# A minibinder on the strands and helices of a Shewanella N-acetyltransferase domain

The surface this binder covers belongs to an N-acetyltransferase domain-containing protein from Shewanella. It runs from a helix, across strands that display aromatic and aliphatic side chains among aspartates, to an acidic loop. The 68-residue minibinder lays two helices over it.

Target sequence: MQVRCADIHDVAVIKTLEKLAVSDEFSDIELRHGISGDFFDEQQLNTLIKQRAIWLIFDNQIALGYLVFARFEFHLKNPLYKQLQQRYQHDEVALDWRSLHVCGPVWLDNRARGTGAFKQLYDAAETEANGQVIALIADHNERSIKAHCQHAKMRIVDFQTLAGRDFYLLLAD

Starting binder: GMTEFEKILLVGLVNFIDEILAAKTQASKKRRLEKLKLVYSRIEKHSKNPEAREEAGRLVEEAEKIVN

Predicted complex (target, then binder):
């Protein structure tokens, strides 16, 4: 399978993958569900593409998944991430909010699961970034938590109730 | 034996204990202890593994001893 950074010609493919992710109960799209819109709008997608923050994985010509790997600043319009930052105590695990990246949302088609696809996406995205990476994962999403710990070498550093829902905060540094 | 998820949660409890030991104020230690207890409650509520539950309980007792 091949991994590459998305460009402006991939917007339609990304939107298709986002729709598939919503129908999949094990996706990370849940982080957006309780706030507004289950999808990034076109302006958000264009911003992410300009920042090289969307990575795609293909089997030949067929897109099988995506990973969003943006700086934390992009996510501050999302009330969950804003609340996370506001509640985070500076005298705990030190986070550099200005430079860290957020791993997610991520989605993989069933054909790509168990093939190392998440690791391929993460490694490609992480190679172009330096510094800390966090993931905010709903407490029931055991599959995603395991994947991040196993393949992105993350660890649990916090537990937060945000907008009435429970989340683990994972960190790689 | 323990599931991989149970091991990940137990490592999380150990990380909280390390942070409690490193914390400079009692207020910070208490905040980390409360977070540790929330993760413990997930293990207690959802794990059926006696070894995982026993180890999580031991870590909570150790954390409480350090803070109190």
């Amino acid at each position: 399978m091949q991994v590459r950074c998305a460009d402006i010609h991939d917007v339609a493919v990304i939107k298709t993958l986002e729709k598939l992710a919503v129908s999949d109960e094990f996706s990370d799209i849940e982080l957006r569900h309780g706030i507004s819109g289950d999808f990034f709008d076109e302006q958000q997608l264009n911003t992410l593409i300009k920042q090289r923050a969307i990575w795609l994985i293909f089997d030949n010509q067929i897109a099988l998944g995506y990973l969003v790997f943006a700086r934390f600043e992009f996510h501050l319009k999302n009330p969950l991430y804003k609340q996370l930052q506001q509640r985070y105590q500076h005298d705990e695990v030190a986070l550099d909010w200005r430079s860290l990246h957020v791993c997610g949302p991520v989605w993989l088609d069933n054909r790509a699961r168990g093939t190392g696809a998440f690791k391929q996406l993460y490694d490609a995205a992480e190679t172009e970034a330096n510094g800390q990476v966090i993931a905010l994962i709903a407490d029931h999403n055991e599959r995603s938590i395991k994947a991040h710990c196993q393949h992105a070498k993350m660890r649990i550093v916090d537990f937060q109730t945000l907008a009435g829902r429970d989340f683990y905060l994972l960190l790689a540094d | 034996g323990m599931t991989e998820f149970e091991k990940i949660l137990l490592v999380g409890l150990v990380n909280f204990i390390d942070e409690i030991l490193a914390a400079k104020t009692q207020a910070s230690k208490k905040r980390r202890l409360e977070k540790l207890k929330l993760v413990y409650s997930r293990i207690e509520k959802h794990s059926k593994n006696p070894e995982a539950r026993e180890e999580a309980g031991r870590l909570v007792e150790e954390a409480e001893k350090i803070v109190n």

Nothing here is measured at the bench: structures and binding effects alike are computed predictions. Each mutant is made from, and compared with, the best design so far, which we call the template. Swapped residues always belong to the binder, and the partners they touch belong to the target.

## Charged contacts across the interface

Binder Glu4, early in helix 1, only grazes target Lys146 and Gln150. Which better describes the Glu4Asp mutant: a stronger predicted binder than the template, or a weaker one?

Result: Neither; it is predicted to bind about equally, and the template stays. Asp4 rests against target Lys146 and forms a salt bridge with it, while binder Arg31 loses its bridge to target Glu92. The gain and the loss may cancel.

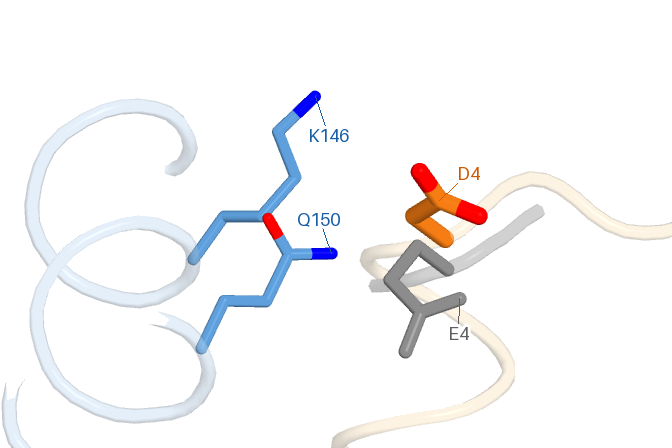
Glu4Asp beside target Lys146 and Gln150, with the old side chain gray, the new one orange and target residues blue. Only one of the repeated predictions is pictured each time, with dashes for its possible hydrogen bonds; only those that persist from model to model count as bonds in the text.

Binder Glu19 lies against target Val93. Binder Lys35, in helix 2, forms a salt bridge with target Asp158 and a hydrogen bond to the backbone of Phe159. Would Glu19Pro + Lys35Leu strengthen the modelled grip on the target?

Result: No, the predicted grip is far weaker, and the mutant cannot be placed reliably on the target. Proline may disturb helix 1, and leucine can make neither of lysine's polar contacts, but we cannot divide the blame.

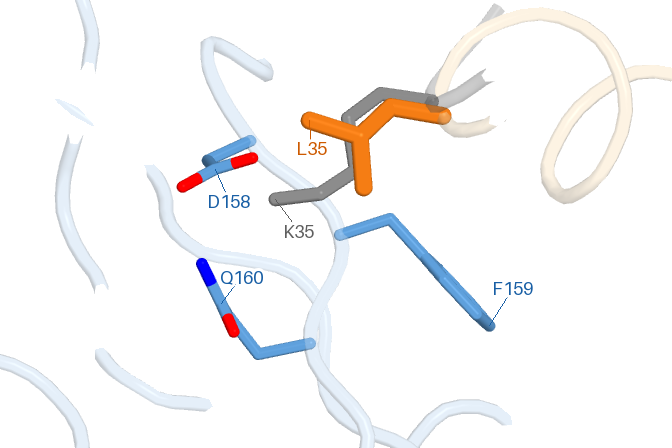
Lys35Leu near target Asp158, Phe159 and Gln160.

## The nonpolar face of helix 1

Binder Phe5 sits against Glu142, Ile145 and Lys146 of the target helix, and binder Ile8 meets Lys146 and Cys149. What does Phe5Leu + Ile8Val do to the interaction?

Result: It greatly loosens the predicted interaction. Leu5 keeps Glu142 and Ile145, and Val8 keeps Cys149, but neither reaches Lys146, which binder Glu4 now contacts. Binder Phe16, Glu19 and Arg31 also lose some packing. Shrinking two neighbours at once may leave this face underfilled, though neither swap is tested separately.

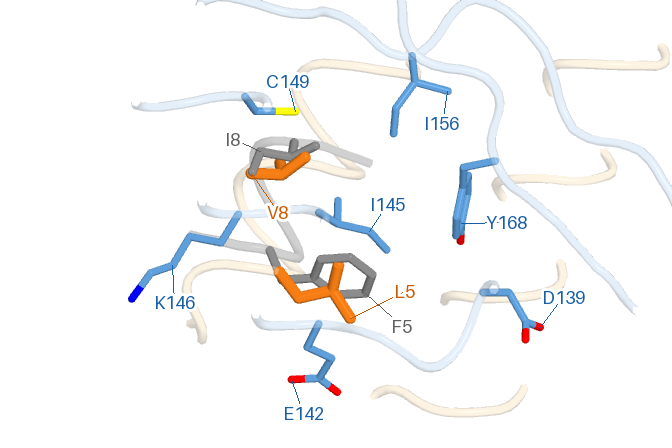
Phe5Leu + Ile8Val with target Glu142, Ile145, Lys146 and Cys149.

The unchanged template still has Phe5 against target Glu142, Ile145 and Lys146. With Phe5Ala alone, does the binder become less sticky in the model?

Result: Yes, it is predicted to be far less sticky, and no trustworthy bound arrangement emerges. A methyl group is probably too small to fill the space against the target helix.

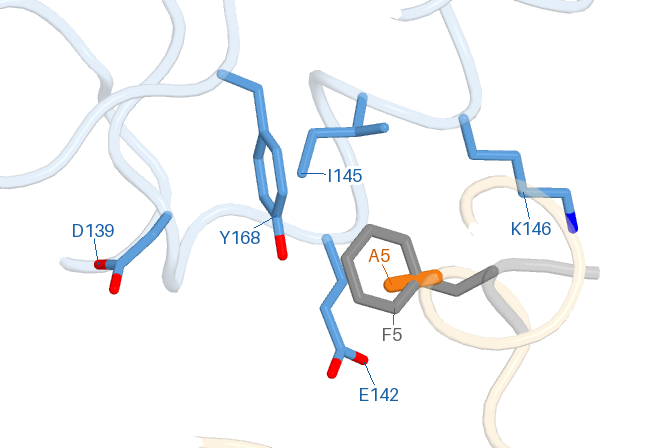
Phe5Ala with target Glu142, Ile145 and Lys146.

Binder Leu9 leans on target Tyr168. Over in helix 2, binder Arg31 touches target Gln89 and pairs with Asp91 and Glu92. Is Leu9Arg + Arg31Ala harmful or helpful to the complex?

Result: Very harmful, by prediction, and the binder's position is too uncertain for us to read new contacts. Placing a charge in a nonpolar site could be responsible, as could removing the salt bridges to the acidic loop.

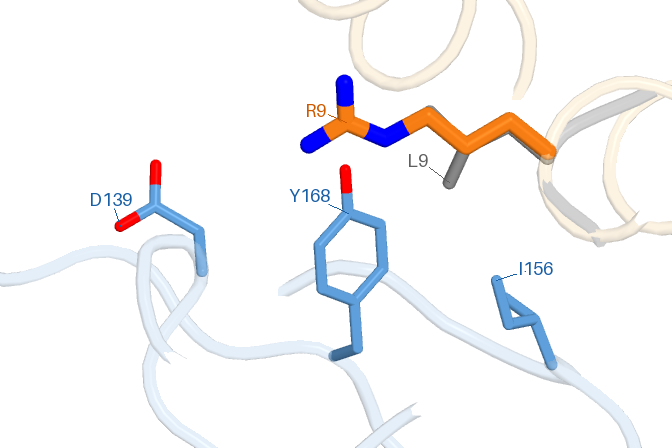
Leu9Arg, overlaid on the template's pose, with target Asp139, Ile156 and Tyr168.

Return to binder Phe5 and its target partners Glu142, Ile145 and Lys146. Should we expect Phe5Met to give a stronger binder than the template, or a weaker one?

Result: A stronger predicted binder, and it becomes the template. Met5 holds Glu142 and Ile145, while binder Glu4 takes up packing on Lys146. Leucine touched the same partners in the double mutant, so the contacts alone do not explain the gain. Perhaps the long, flexible methionine fits this surface more comfortably.

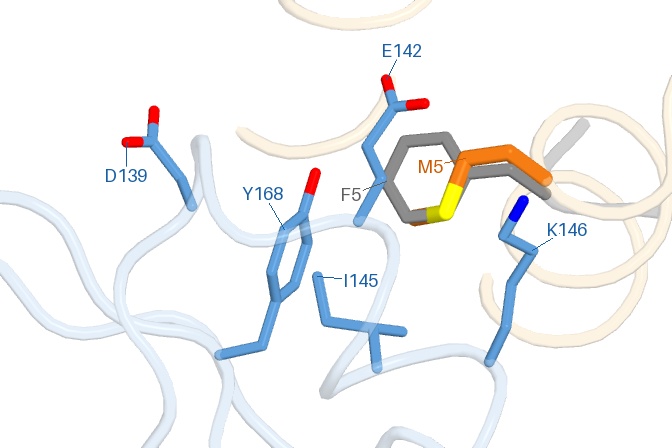
Phe5Met with target Glu142, Ile145 and Lys146.

## The two ends of helix 2

In this template, binder Arg42 bridges to target Asp139 and Asp166 and lies along Phe159. Would Arg42Lys strengthen the modelled grip?

Result: Yes, predicted binding strengthens, and Lys42 joins Met5 in the template. Lysine keeps the same salt bridges and the contact with Phe159, so the cause is not evident. Its compact charged tip may settle more easily between the aspartates.

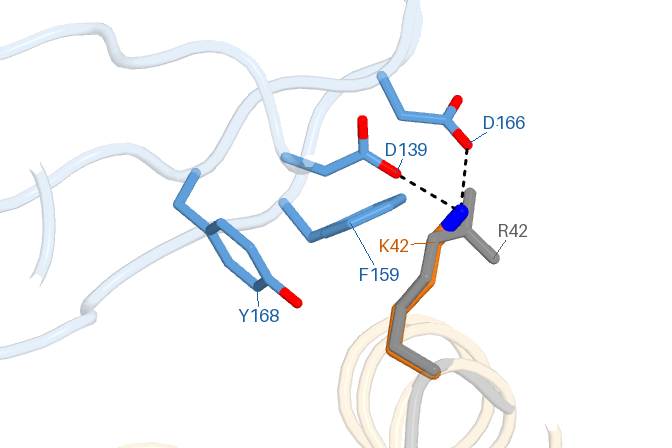
Arg42Lys among target Asp139, Phe159, Asp166 and Tyr168.

At the other end of the helix, binder Ser28 touches target Asp91 and hydrogen-bonds to it. What does Ser28Ile do to the interaction?

Result: Nothing notable; the predicted interaction holds, and the template keeps serine. Ile28 only brushes Asp91, while binder Arg31 gains packing and a salt bridge with target Glu92, which may make up for the missing hydrogen bond.

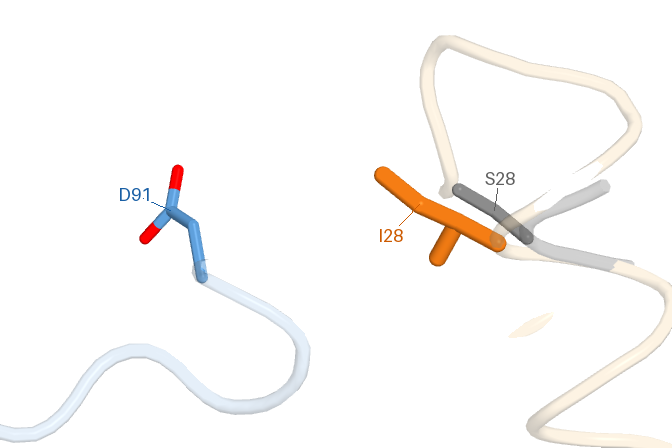
Ser28Ile beside target Asp91.

## Nonpolar side chains on the target's strands

Binder Leu9 still rests on target Tyr168. With Leu9Ala, is the binder expected to become less sticky?

Result: Yes, it is computed to be less sticky, so leucine stays. Ala9 no longer reaches Tyr168 and makes only a glancing contact with target Ile156. The site seems to need a nonpolar side chain long enough to meet the aromatic ring.

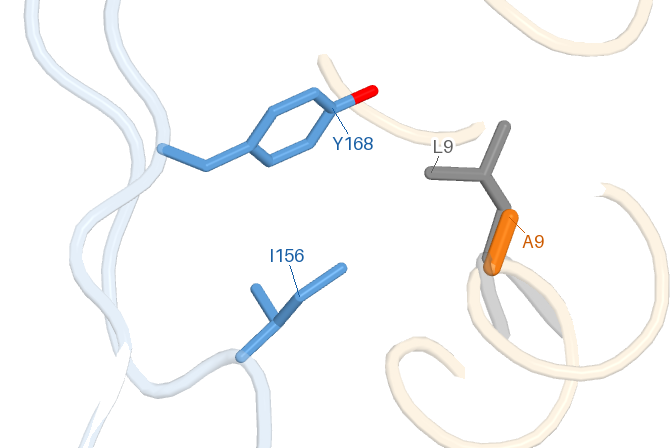
Leu9Ala with target Ile156 and Tyr168.

Binder Gly12 scarcely reaches target Ile156, and binder Leu38 sits against target Phe159. Is Gly12Ala + Leu38Met harmful or helpful to the complex?

Result: Helpful in the prediction, and both swaps enter the template. Ala12 now nestles against Ile156, Met38 keeps Phe159, and binder Glu19 and Ala23 come into contact with target Glu92. Alanine may fill a small gap and steady the helix, and methionine may adapt better to the ring, but neither swap can claim the credit alone.

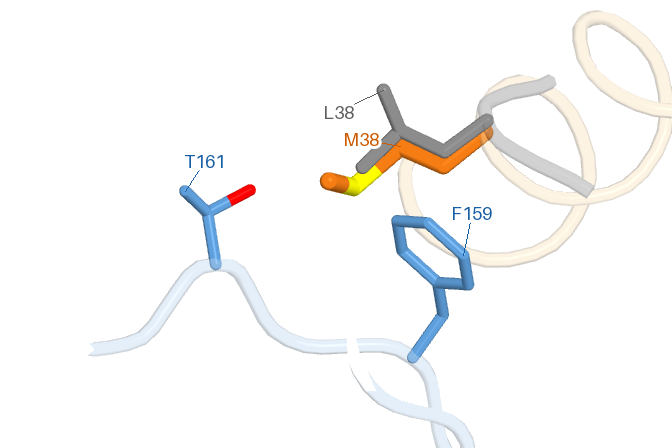
Leu38Met with target Phe159 and Thr161.

## Around target Asp158 and the acidic loop

Binder Lys35 now lies against target Asp158, forms a salt bridge with it and hydrogen-bonds to the backbone of Phe159. Which better describes Lys35Gln: a stronger predicted binder than the template, or a weaker one?

Result: A far weaker one, by prediction. Gln35 hydrogen-bonds to Asp158, but the salt bridge and the backbone bond are gone, and binder Glu19, Ala23 and Ser28 lose packing on the acidic loop. A neutral amide apparently cannot replace lysine's combination of charge and reach.

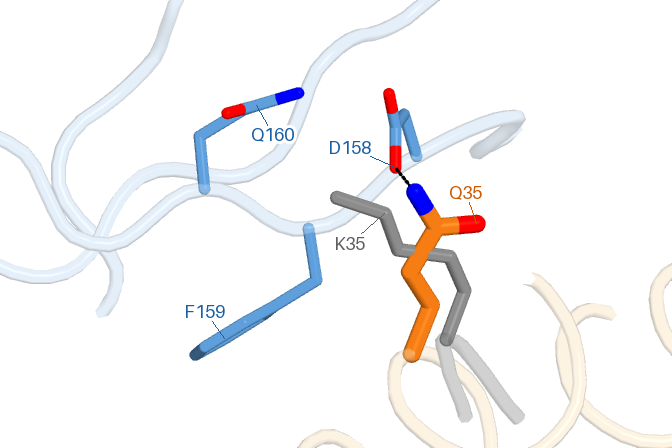
Lys35Gln with target Asp158, Phe159 and Gln160.

Binder Asn15 lightly touches target Arg155, while Lys35 in the template holds Asp158 and the Phe159 backbone. Would Asn15Asp + Lys35Gln strengthen the modelled grip?

Result: No, the predicted grip weakens greatly. Asp15 remains at the fringe of Arg155 without forming a salt bridge, and Gln35 again only hydrogen-bonds to Asp158. Binder Arg31 gains a bond to the backbone of target Gln89. Losing lysine probably dominates, since that swap is so costly alone.

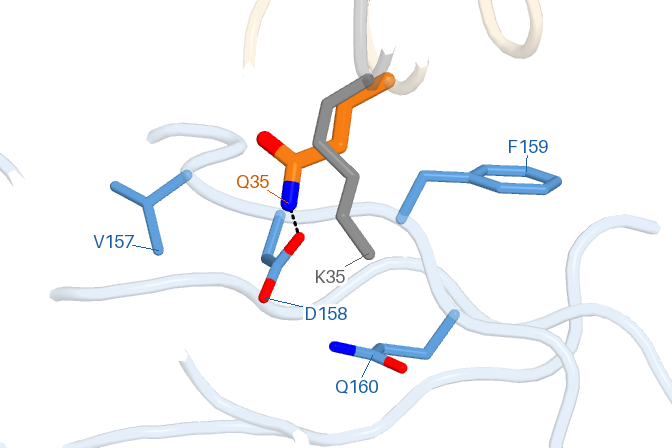
Lys35Gln with target Val157, Asp158, Phe159 and Gln160.

Binder Ser28 currently touches target Asp91 and hydrogen-bonds to Glu92, and Lys35 retains its hold on Asp158 and Phe159. What does Ser28Ile + Lys35Gln do to the interaction?

Result: It loosens the predicted interaction, though less severely than Lys35Gln alone, and the template stands. Ile28 lies against Asp91 and Glu92, and Gln35 both touches and hydrogen-bonds to Asp158. Binder Lys24 engages Glu92 in place of Glu19 and Ala23. This rearrangement at the loop may partly offset the loss of lysine.

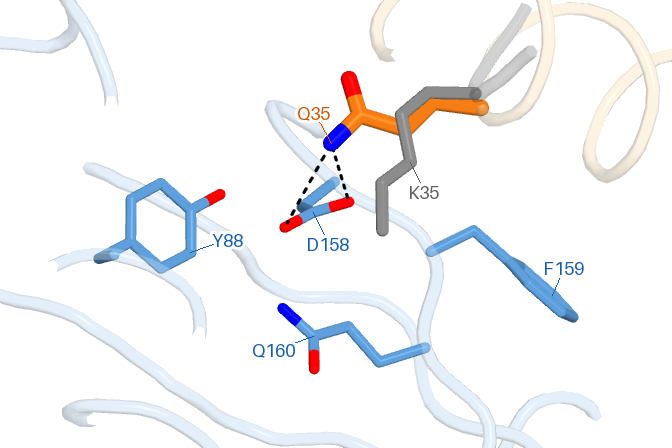
Lys35Gln with target Tyr88, Asp158, Phe159 and Gln160.

Binder Arg32 donates a hydrogen bond to the backbone of target Val157. With Arg32Lys, does the binder become less sticky in the model?

Result: No, it is predicted to be about equally sticky, and the template keeps arginine. Lys32 only skims Val157. Binder Phe16 gains contact with target Asp158, and binder Ala23 leaves Glu92. This backbone bond seems either to contribute little or to be readily compensated.

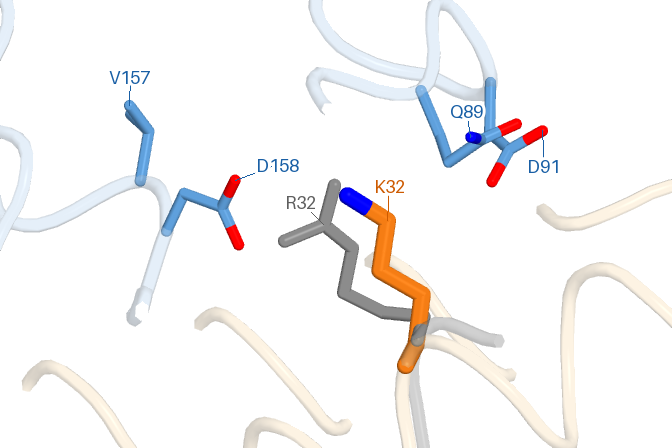
Arg32Lys with target Gln89, Asp91, Val157 and Asp158.

Consider binder Lys35 again, paired with target Asp158 and bonded to the Phe159 backbone. Is Lys35Arg harmful or helpful to the complex?

Result: Harmful, according to the prediction, so lysine stays. Arg35 keeps the packing and salt bridge with Asp158 and adds a bridge to target Asp91, yet the Phe159 backbone bond disappears, along with some packing at the loop. Glutamine lacks that bond too, which suggests that lysine's geometry matters as well as its charge.

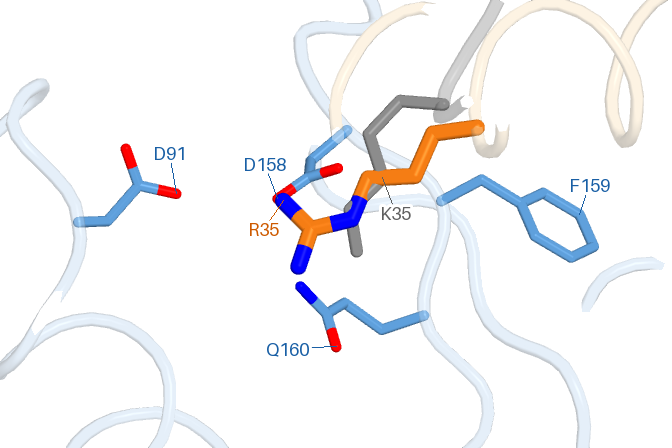
Lys35Arg with target Asp91, Asp158, Phe159 and Gln160.

## The whole interface

The best design carries Phe5Met + Gly12Ala + Leu38Met + Arg42Lys. It is predicted to bind far better than the starting design, and its interface is modelled with confidence.

Final binder: GMTEMEKILLVALVNFIDEILAAKTQASKKRRLEKLKMVYSKIEKHSKNPEAREEAGRLVEEAEKIVN

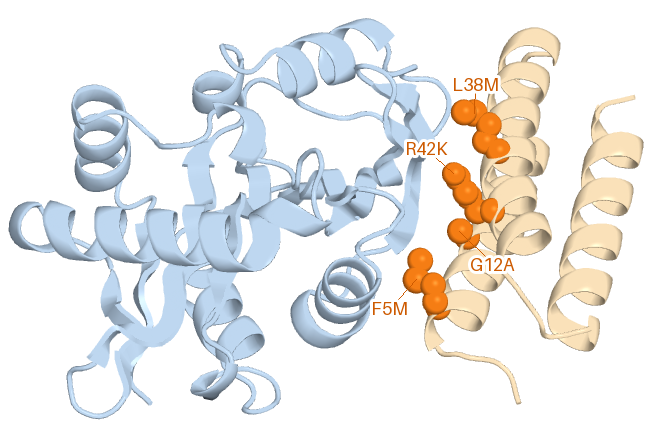
The final complex, with the target pale blue, the binder pale orange and the side chains that differ from the start as orange spheres.

What, then, does this target want from a binder? On helix 1, the predictions favor a well-filled nonpolar face: Met5 against target Glu142 and Ile145, Ile8 against Lys146 and Cys149, Leu9 on Tyr168 and Phe16 on Val157. They also favor binder Ala12 on target Ile156 and Met38 on Phe159, although these are supported only as a pair.

On helix 2, they favor precisely placed positive charges. Lysine is preferred to arginine at binder position 42, between target Asp139 and Asp166, and to every replacement tried at position 35, where it reaches both Asp158 and the Phe159 backbone. Binder positions 4, 28 and 32 tolerate the single swaps tried.

The predictions argue against alanine at binder position 5 or 9, against shrinking positions 5 and 8 together, and against giving up Lys35. Proline at 19, arginine at 9 and alanine at 31 also deserve caution, though each appears only alongside another swap.